Minibinder mutations against a RusA-like Holliday junction resolvase

The binder covers an exposed sheet edge, a neighbouring helix and a hydrophobic patch on a RusA-like endonuclease, a Holliday junction resolvase from Alphaproteobacteria.

Target sequence: MTSIHITVPGTPQGKGRARFGNGRTYTPAKTVAYEGLIALAAEQAMGACEKLEGPVFLTITATFDIPKSRAKKVAKTMVNGIAWHTAKPDGDNILKAVGDGLNGIVWKDDSQVAFSKCMKMYGEKPGLDILVEVLP

Starting binder, 71 residues: GPVVITGRLRRRDGRILVIAMDEDGEIEVRGEDDEDDEDNVPLPPDLPPSMYRALSERLDRAIRRYLARYQ

Structure prediction before any mutation:
């Protein structure tokens, strides 16, 4: 059974939606940079290995910084009377960003991904732990 | 409750099902064309890692059974 383990440091980010600005649509620079970081980590993890063949199972653990206090959360929600979400991104958007970052590096075609999942949790070391398993 | 595990299941026809499991283990399934466009998602609950692992393993078993049948 073949599997590849990839680690990506930094607060997890999802694939951002195309934004409209200055009369045109664009992908946010933050999203482009994060997908590049994922791709770099994937290249390092793959080393000399050939791309995986056949269907794969993608598992992502997204670790976020532990919330410090309720007071910080309340202060954020009270700014200008607007409720602010303190967590980004949605798990589906993380899966999209990782899928794009690994495509063409870990596998040839994203149709090879039979199932992918993302579990979001708190921890002391923010980042992504990515496991790609070749299905029997 | 808040979603703690998100999955994407590729069907045989190429369509993607988005699967969401909340902290209570309740599962919702939706098509990709119903994409959530929120840029902000609430922080996951502060649960023990063992609970996250148990939820994740439960989902894995269900999905691996499905794939074994239809692959």
């Amino acid at each position: 059974m073949t599997s590849i383990h990839i680690t990506v440091p930094g607060t997890p980010q999802g694939k951002g939606r195309a934004r409209f600005g200055n009369g045109r649509t664009y992908t946010p620079a933050k999203t482009v940079a994060y997908e590049g970081l994922i791709a770099l980590a994937a290249e390092q993890a793959m080393g000399a290995c050939e791309k995986l063949e056949g269907p794969v199972f993608l598992t992502i653990t997204a670790t976020f910084d532990i919330p410090k206090s309720r007071a910080k959360k309340v202060a954020k929600t009270m700014v200008n009377g607007i409720a602010w979400h303190t967590a980004k991104p949605d798990g589906d958007n993380i899966l999209k960003a990782v899928g794009d970052g690994l495509n063409g590096i870990v596998w040839k075609d994203d149709s090879q991904v039979a199932f992918s999942k993302c579990m979001k949790m708190y921890g002391e070391k923010p980042g992504l732990d990515i496991l790609v398993e070749v299905l029997p | 409750g808040p979603v703690v595990i998100t999955g994407r299941l590729r069907r045989r026809d190429g369509r993607i099902l988005v699967i969401a499991m909340d902290e209570d283990g309740e599962i919702e399934v939706r098509g990709e064309d119903d994409e959530d466009d929120e840029d902000n998602v609430p922080l996951p609950p502060d649960l023990p890692p063992s609970m996250y692992r148990a939820l994740s393993e439960r989902l894995d078993r269900a999905i691996r059974r499905y794939l074994a049948r239809y692959q």

At the start, the binder's first strand pairs with the target backbone at Ala114, Ser116 and Cys118, while its helix lies over target Phe57, Phe115 and Met119. All structures and binding changes here come from computation and would have to be checked at the bench. Residues belong to the binder unless identified as the target's.

Mutant 1. Leu43Ser + Leu59Met + Leu67Lys changes a loop leucine grazing target Thr86 and Tyr122, and two helix leucines covering target Phe115, Phe57 and Ala114. Predicted binding is much weaker, with no reliable placement of the binder. Lost hydrophobic cover may contribute.

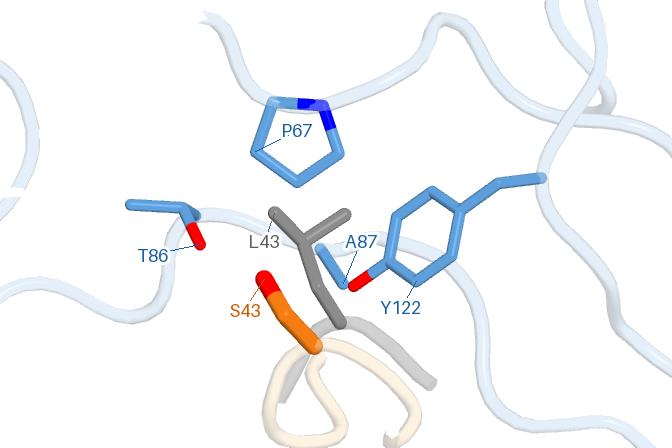
Leu43Ser near target Thr86 and Tyr122, with the old side chain gray, the new one orange and target residues blue. Here and below, any dashes link polar atoms that lie close in one sampled model; a bond that most other predictions lack is treated as absent in the text.

Mutant 2. Ile5Met + Leu9Met + Asp60Trp alters two strand residues resting on target Met119 and Phe115, and a helix aspartate paired with target Lys117. The predicted loss is large, and the complex is poorly defined. Tryptophan cannot keep the salt bridge, and flexible methionines may fit less snugly.

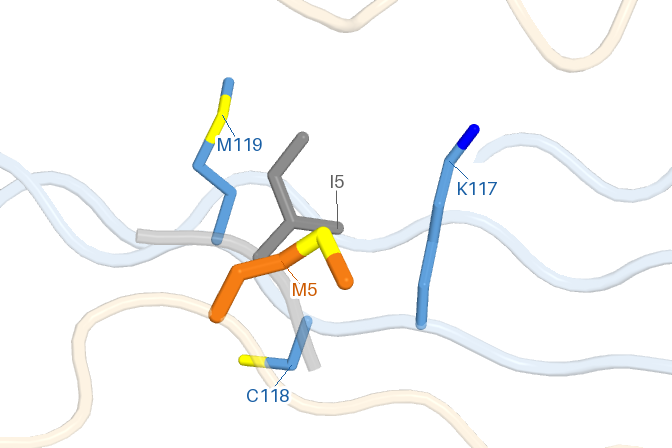
Ile5Met beside target Lys117, Cys118 and Met119.

Mutant 3. In Asp37Glu + Pro44Val + Pro49Arg, the original Asp37 brushes target Arg17, Pro44 lies against target Lys120, Met121 and Tyr122, and Pro49 has no steady partner. The result is a predicted gain, and all three mutations are kept. The binder shifts, Val44 adds target Phe64, and Arg49 hydrogen-bonds to the backbone of target Tyr122, while Glu37 stays peripheral. Valine's preference for strands may help, though its effect is not isolated.

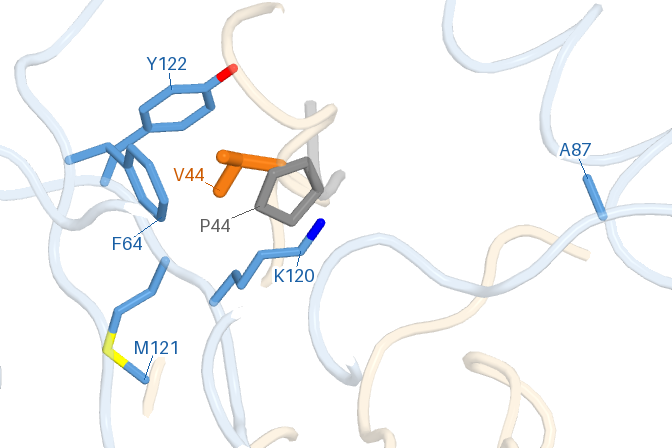
Pro44Val among target Phe64, Lys120, Met121 and Tyr122.

Mutant 4. Ala20Asp + Leu43Asp + Leu47Met replaces two residues outside the interface and Leu43, whose backbone bonds to target Lys120. Predicted binding falls far below that of mutant 3, and no dependable arrangement emerges. A charge at strand position 20 might disturb the binder's own fold.

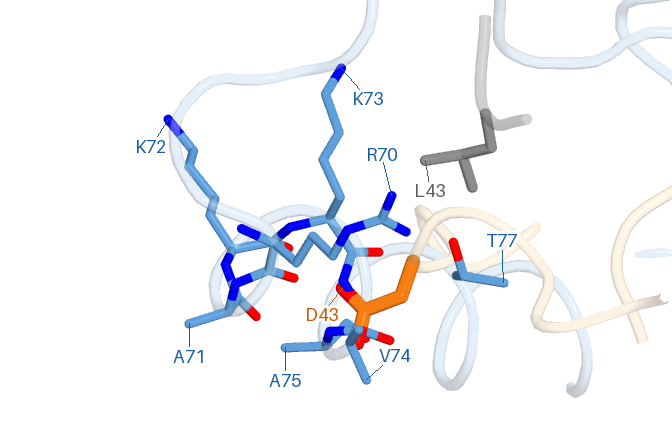
Leu43Asp overlaid on the earlier complex, near target Arg70, Lys73 and Thr77.

Mutant 5. Gly1Thr + Arg30Val + Val44Tyr changes a terminus skimming target Trp84, an arginine with no steady target partner, and the valine against target Phe64 and Tyr122. A large predicted loss follows, leaving the binder's position uncertain. Tyrosine may be too bulky for the valine's site.

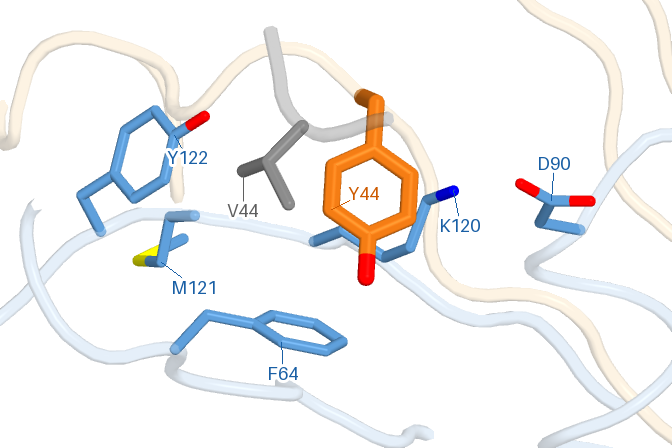
Val44Tyr overlaid near target Phe64, Lys120 and Tyr122.

Mutant 6. Pro45Val + Tyr52Ala replaces a proline touching target Lys120 and a tyrosine that spans target Met119 to Met121 and bonds to the backbone there. Predicted binding is far weaker, with no clear bound structure. The binder may depend on that ring in its present orientation.

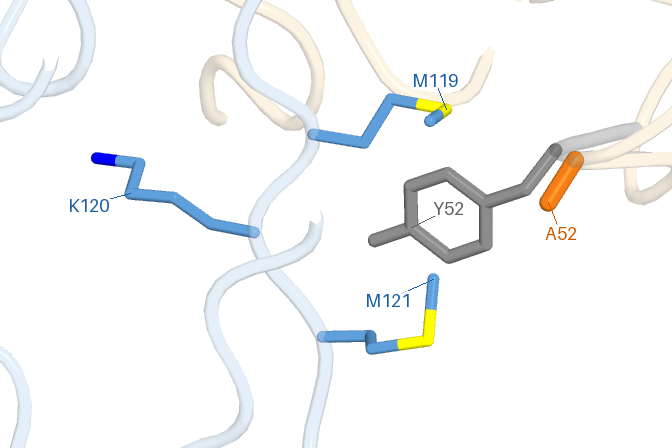
Tyr52Ala beside target Met119, Lys120 and Met121.

Mutant 7. Ile5Glu + Leu9Tyr + Asp36Thr affects contacts with target Lys117 and Met119 (Ile5), Phe115 (Leu9) and, faintly, Arg17 (Asp36). It brings a large predicted loss and no trustworthy contacts. Polar groups probably suit the hydrophobic face of the first strand poorly.

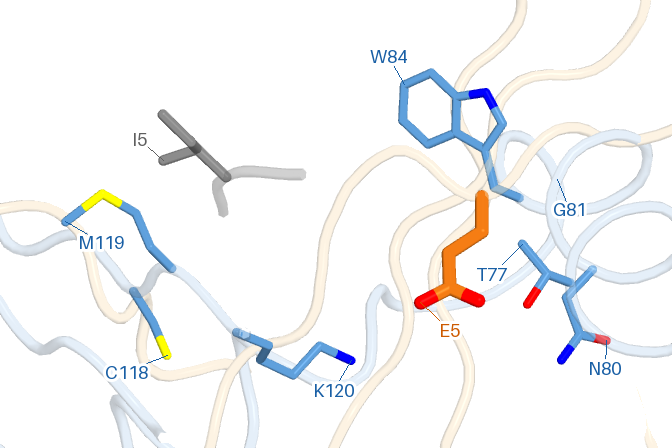
Ile5Glu overlaid near target Trp84 and Met119.

Mutant 8. Glu28Tyr + Glu37Tyr + Val44Tyr replaces two glutamates with little or no target contact, plus the valine beside target Phe64. Predicted binding is much weaker. The binder moves, none of the tyrosines holds a contact, and Asp46 loses its salt bridge to target Arg70. As in mutant 5, bulk at position 44 is a plausible cause.

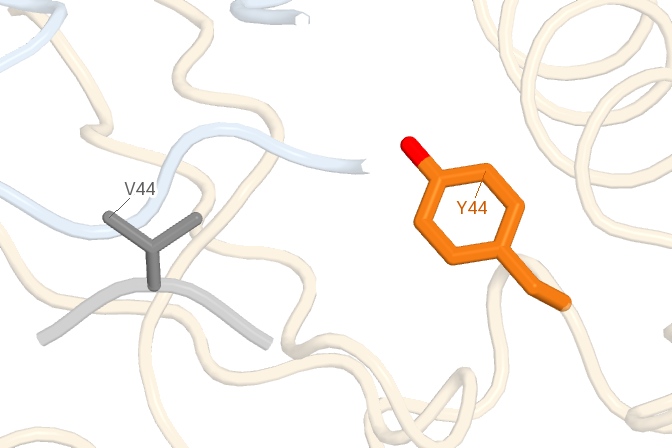
Val44Tyr, with no target residue close enough to draw.

Mutant 9. Gly1Ala + Pro42Ile + Leu67Arg changes the terminus near target Trp84, a proline against target Phe64, Asp90 and Lys120, and a leucine on target Ala114. The predicted loss is large, and the binder cannot be placed reliably. Like mutant 1, this puts a positive charge at a hydrophobic contact, which may be costly.

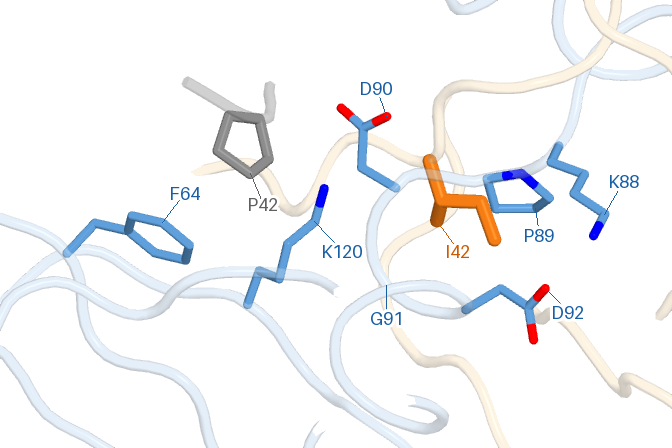
Pro42Ile overlaid near target Phe64, Asp90 and Lys120.

Mutant 10. Arg8Trp + Asp36Pro + Ile63Ala replaces the arginine paired with target Asp92, an aspartate grazing target Arg17, and the isoleucine on target Phe57 and Phe115. Predicted binding weakens sharply, with no settled complex. Losing both a salt bridge and hydrophobic bulk is the likely reason.

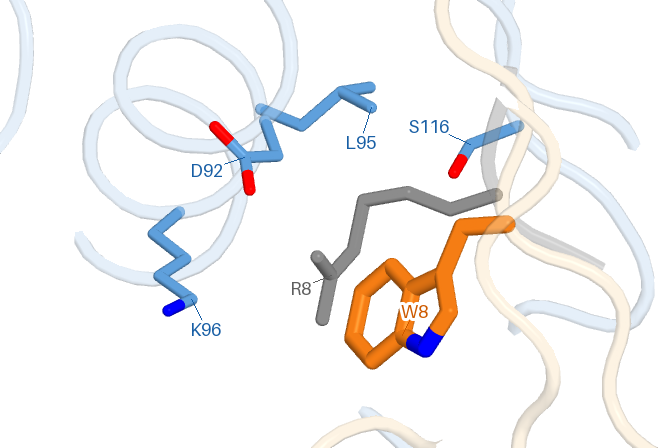
Arg8Trp beside target Asp92, Leu95, Lys96 and Ser116.

Mutant 11. Leu43Asp + Pro45Val changes two residues that contact target Lys120. Predicted binding is stronger, making this the best design so far. The binder shifts and Leu67 reaches target Phe57, but the new residues touch only lightly. Aspartate may suit nearby target Lys88 and Lys120. Both mutations appeared in weaker mutants (4 and 6), so their companions evidently matter.

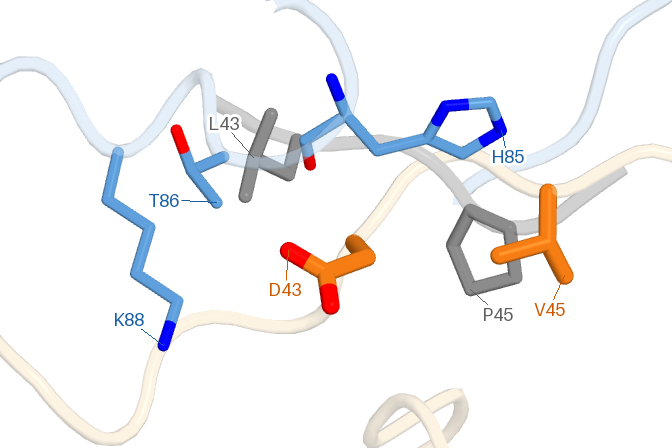
Leu43Asp + Pro45Val near target His85, Thr86 and Lys88.

Mutant 12. Pro42Arg + Asp43Arg replaces a proline on target Cys118 and Lys120, and the aspartate near target Lys88. Against mutant 11, the predicted loss is large. Neither arginine finds a lasting partner, and Val44 leaves its site as the binder moves. Repulsion from the target's lysines could explain this.

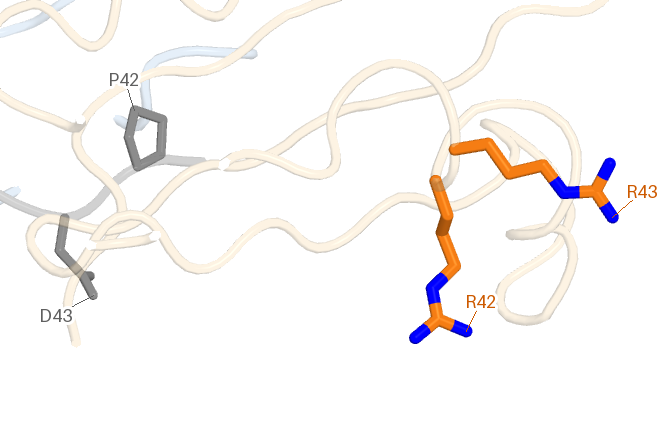
Pro42Arg + Asp43Arg, with no target residue within drawing range.

Mutant 13. Glu38Met + Arg64Gln alters a loop residue free of the target and an arginine that lies on target Phe57 and pairs with target Glu133. Predicted binding is far weaker, and the geometry becomes uncertain. Neutral glutamine cannot form the salt bridge, which probably matters more than the loop change.

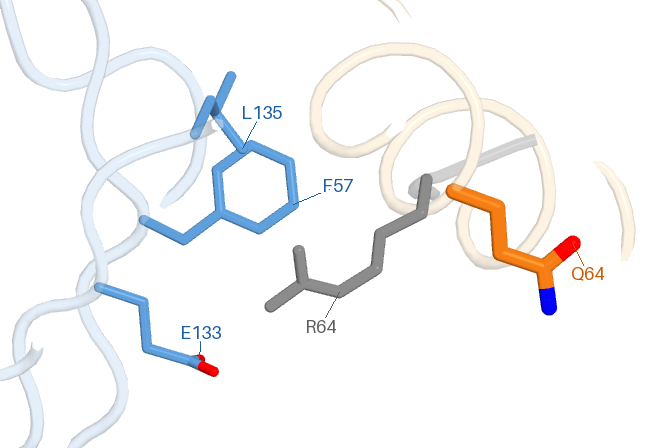
Arg64Gln beside target Phe57, Glu133 and Leu135.

Mutant 14. Arg49Ile + Leu59Phe changes an arginine brushing target Thr63 and Met121, and the leucine on target Phe115. There is a large predicted loss, without a credible bound structure. Together with mutant 1, this hints that position 59 favors leucine's shape.

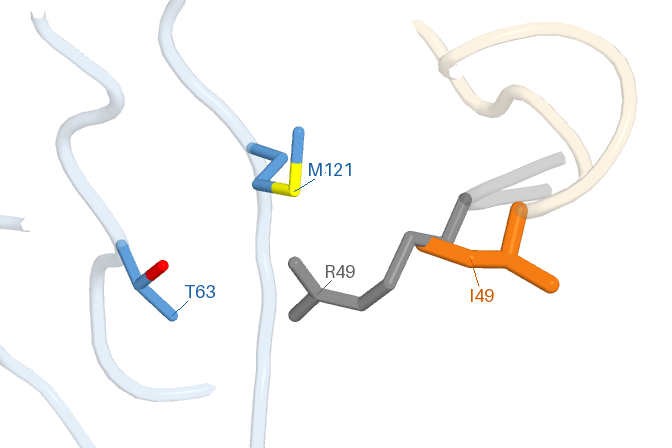
Arg49Ile overlaid near target Thr63 and Met121.

Mutant 15. Asp43Leu + Val44Pro + Arg49Pro restores three starting residues, replacing two light contacts and the valine against target Phe64 and Tyr122. Predicted binding is much weaker than for the best design so far. The restored residues only skim target Ile82, Trp84 and Thr86, and Tyr52 loses its hydrogen bond to target Lys120. Proline, lacking a backbone NH, may hinder bonding in the shifted position.

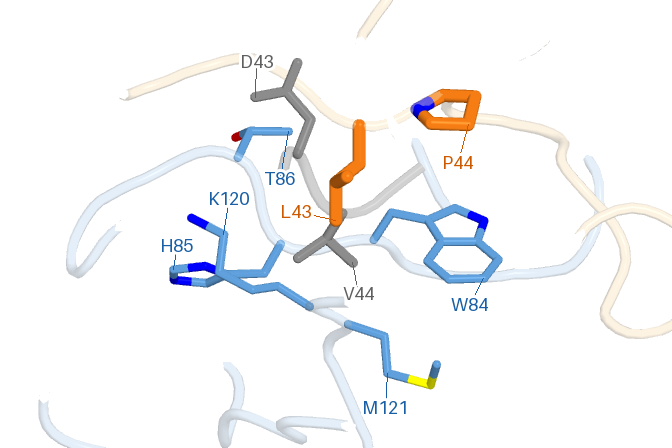
Asp43Leu + Val44Pro near target Trp84, Thr86 and Lys120.

Mutant 16. Asp36Pro + Leu47Met + Tyr52Ala changes two residues without steady target contacts and the tyrosine on target Met119 and Met121. The predicted gain is large, and all three are carried forward. The binder repositions: the Met47 backbone bonds to target Ile82 and Trp84, and both Met47 and Ala52 rest against that tryptophan, while Pro36 stays free. Removing the tyrosine may let the fourth strand pair with this stretch of the target. Tyr52Ala was also in mutant 6, however, so any benefit seems to depend on context.

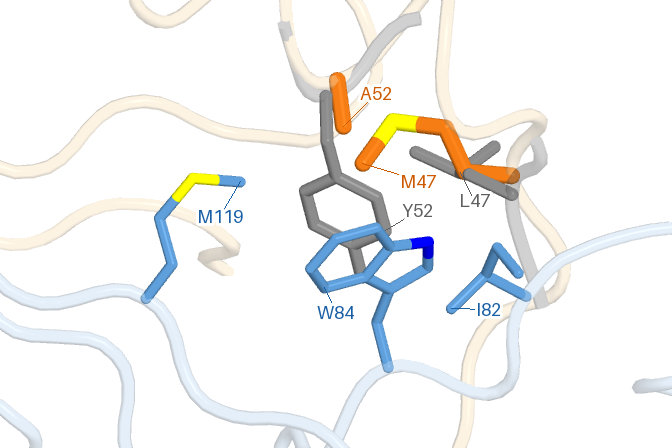
Leu47Met + Tyr52Ala near target Ile82, Trp84 and Met119.

Mutant 17. Val4Ser + Val44Arg replaces one valine lightly touching target Thr86 and Cys118 to Lys120, and another now against target Ala83 and Tyr122. Predicted binding drops far below that of mutant 16, with no reliable placement. Position 44 appears to prefer a compact, nonpolar side chain, though serine may also weaken the first strand.

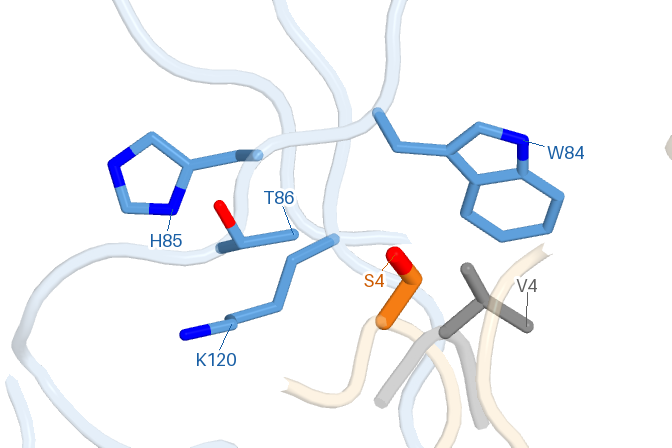
Val4Ser near target Trp84, His85, Thr86 and Lys120.

The best design overall is mutant 16, with much stronger predicted binding than the start and a well-defined modelled interface. It carries Asp36Pro + Asp37Glu + Leu43Asp + Pro44Val + Pro45Val + Leu47Met + Pro49Arg + Tyr52Ala.

Final sequence: GPVVITGRLRRRDGRILVIAMDEDGEIEVRGEDDEPEEDNVPDVVDMPRSMARALSERLDRAIRRYLARYQ

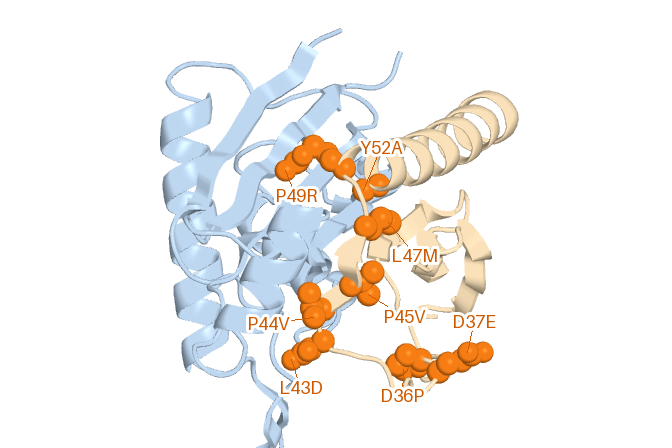
The final complex, with the target pale blue, the binder pale orange and side chains that differ from the start as orange spheres.

The predictions favor a binder that pairs backbones with this target in two places. The first strand follows target Ala114 to Cys118, with hydrophobic Ile5 and Leu9 on target Met119 and Phe115, and positive Arg8 joining Arg30 at target Asp92. Residues 43 to 47 follow target Ile82 to Thr86. Here the favored combination is an acid at 43 for target Arg70, valines at 44 and 45, and methionine at 47 with a small residue at 52 around target Trp84.

On the helix, the predictions favor aliphatic Leu59, Ile63 and Leu67 over target Phe57, Phe115 and Ala114, flanked by salt bridges from Asp60 to target Lys117 and from Arg64 to target Glu133. They disfavor removing salt bridges, charging hydrophobic contacts, placing arginines at 42 to 44, or putting tyrosine at 44. Every mutant combines several mutations, so these single-position preferences remain inferences.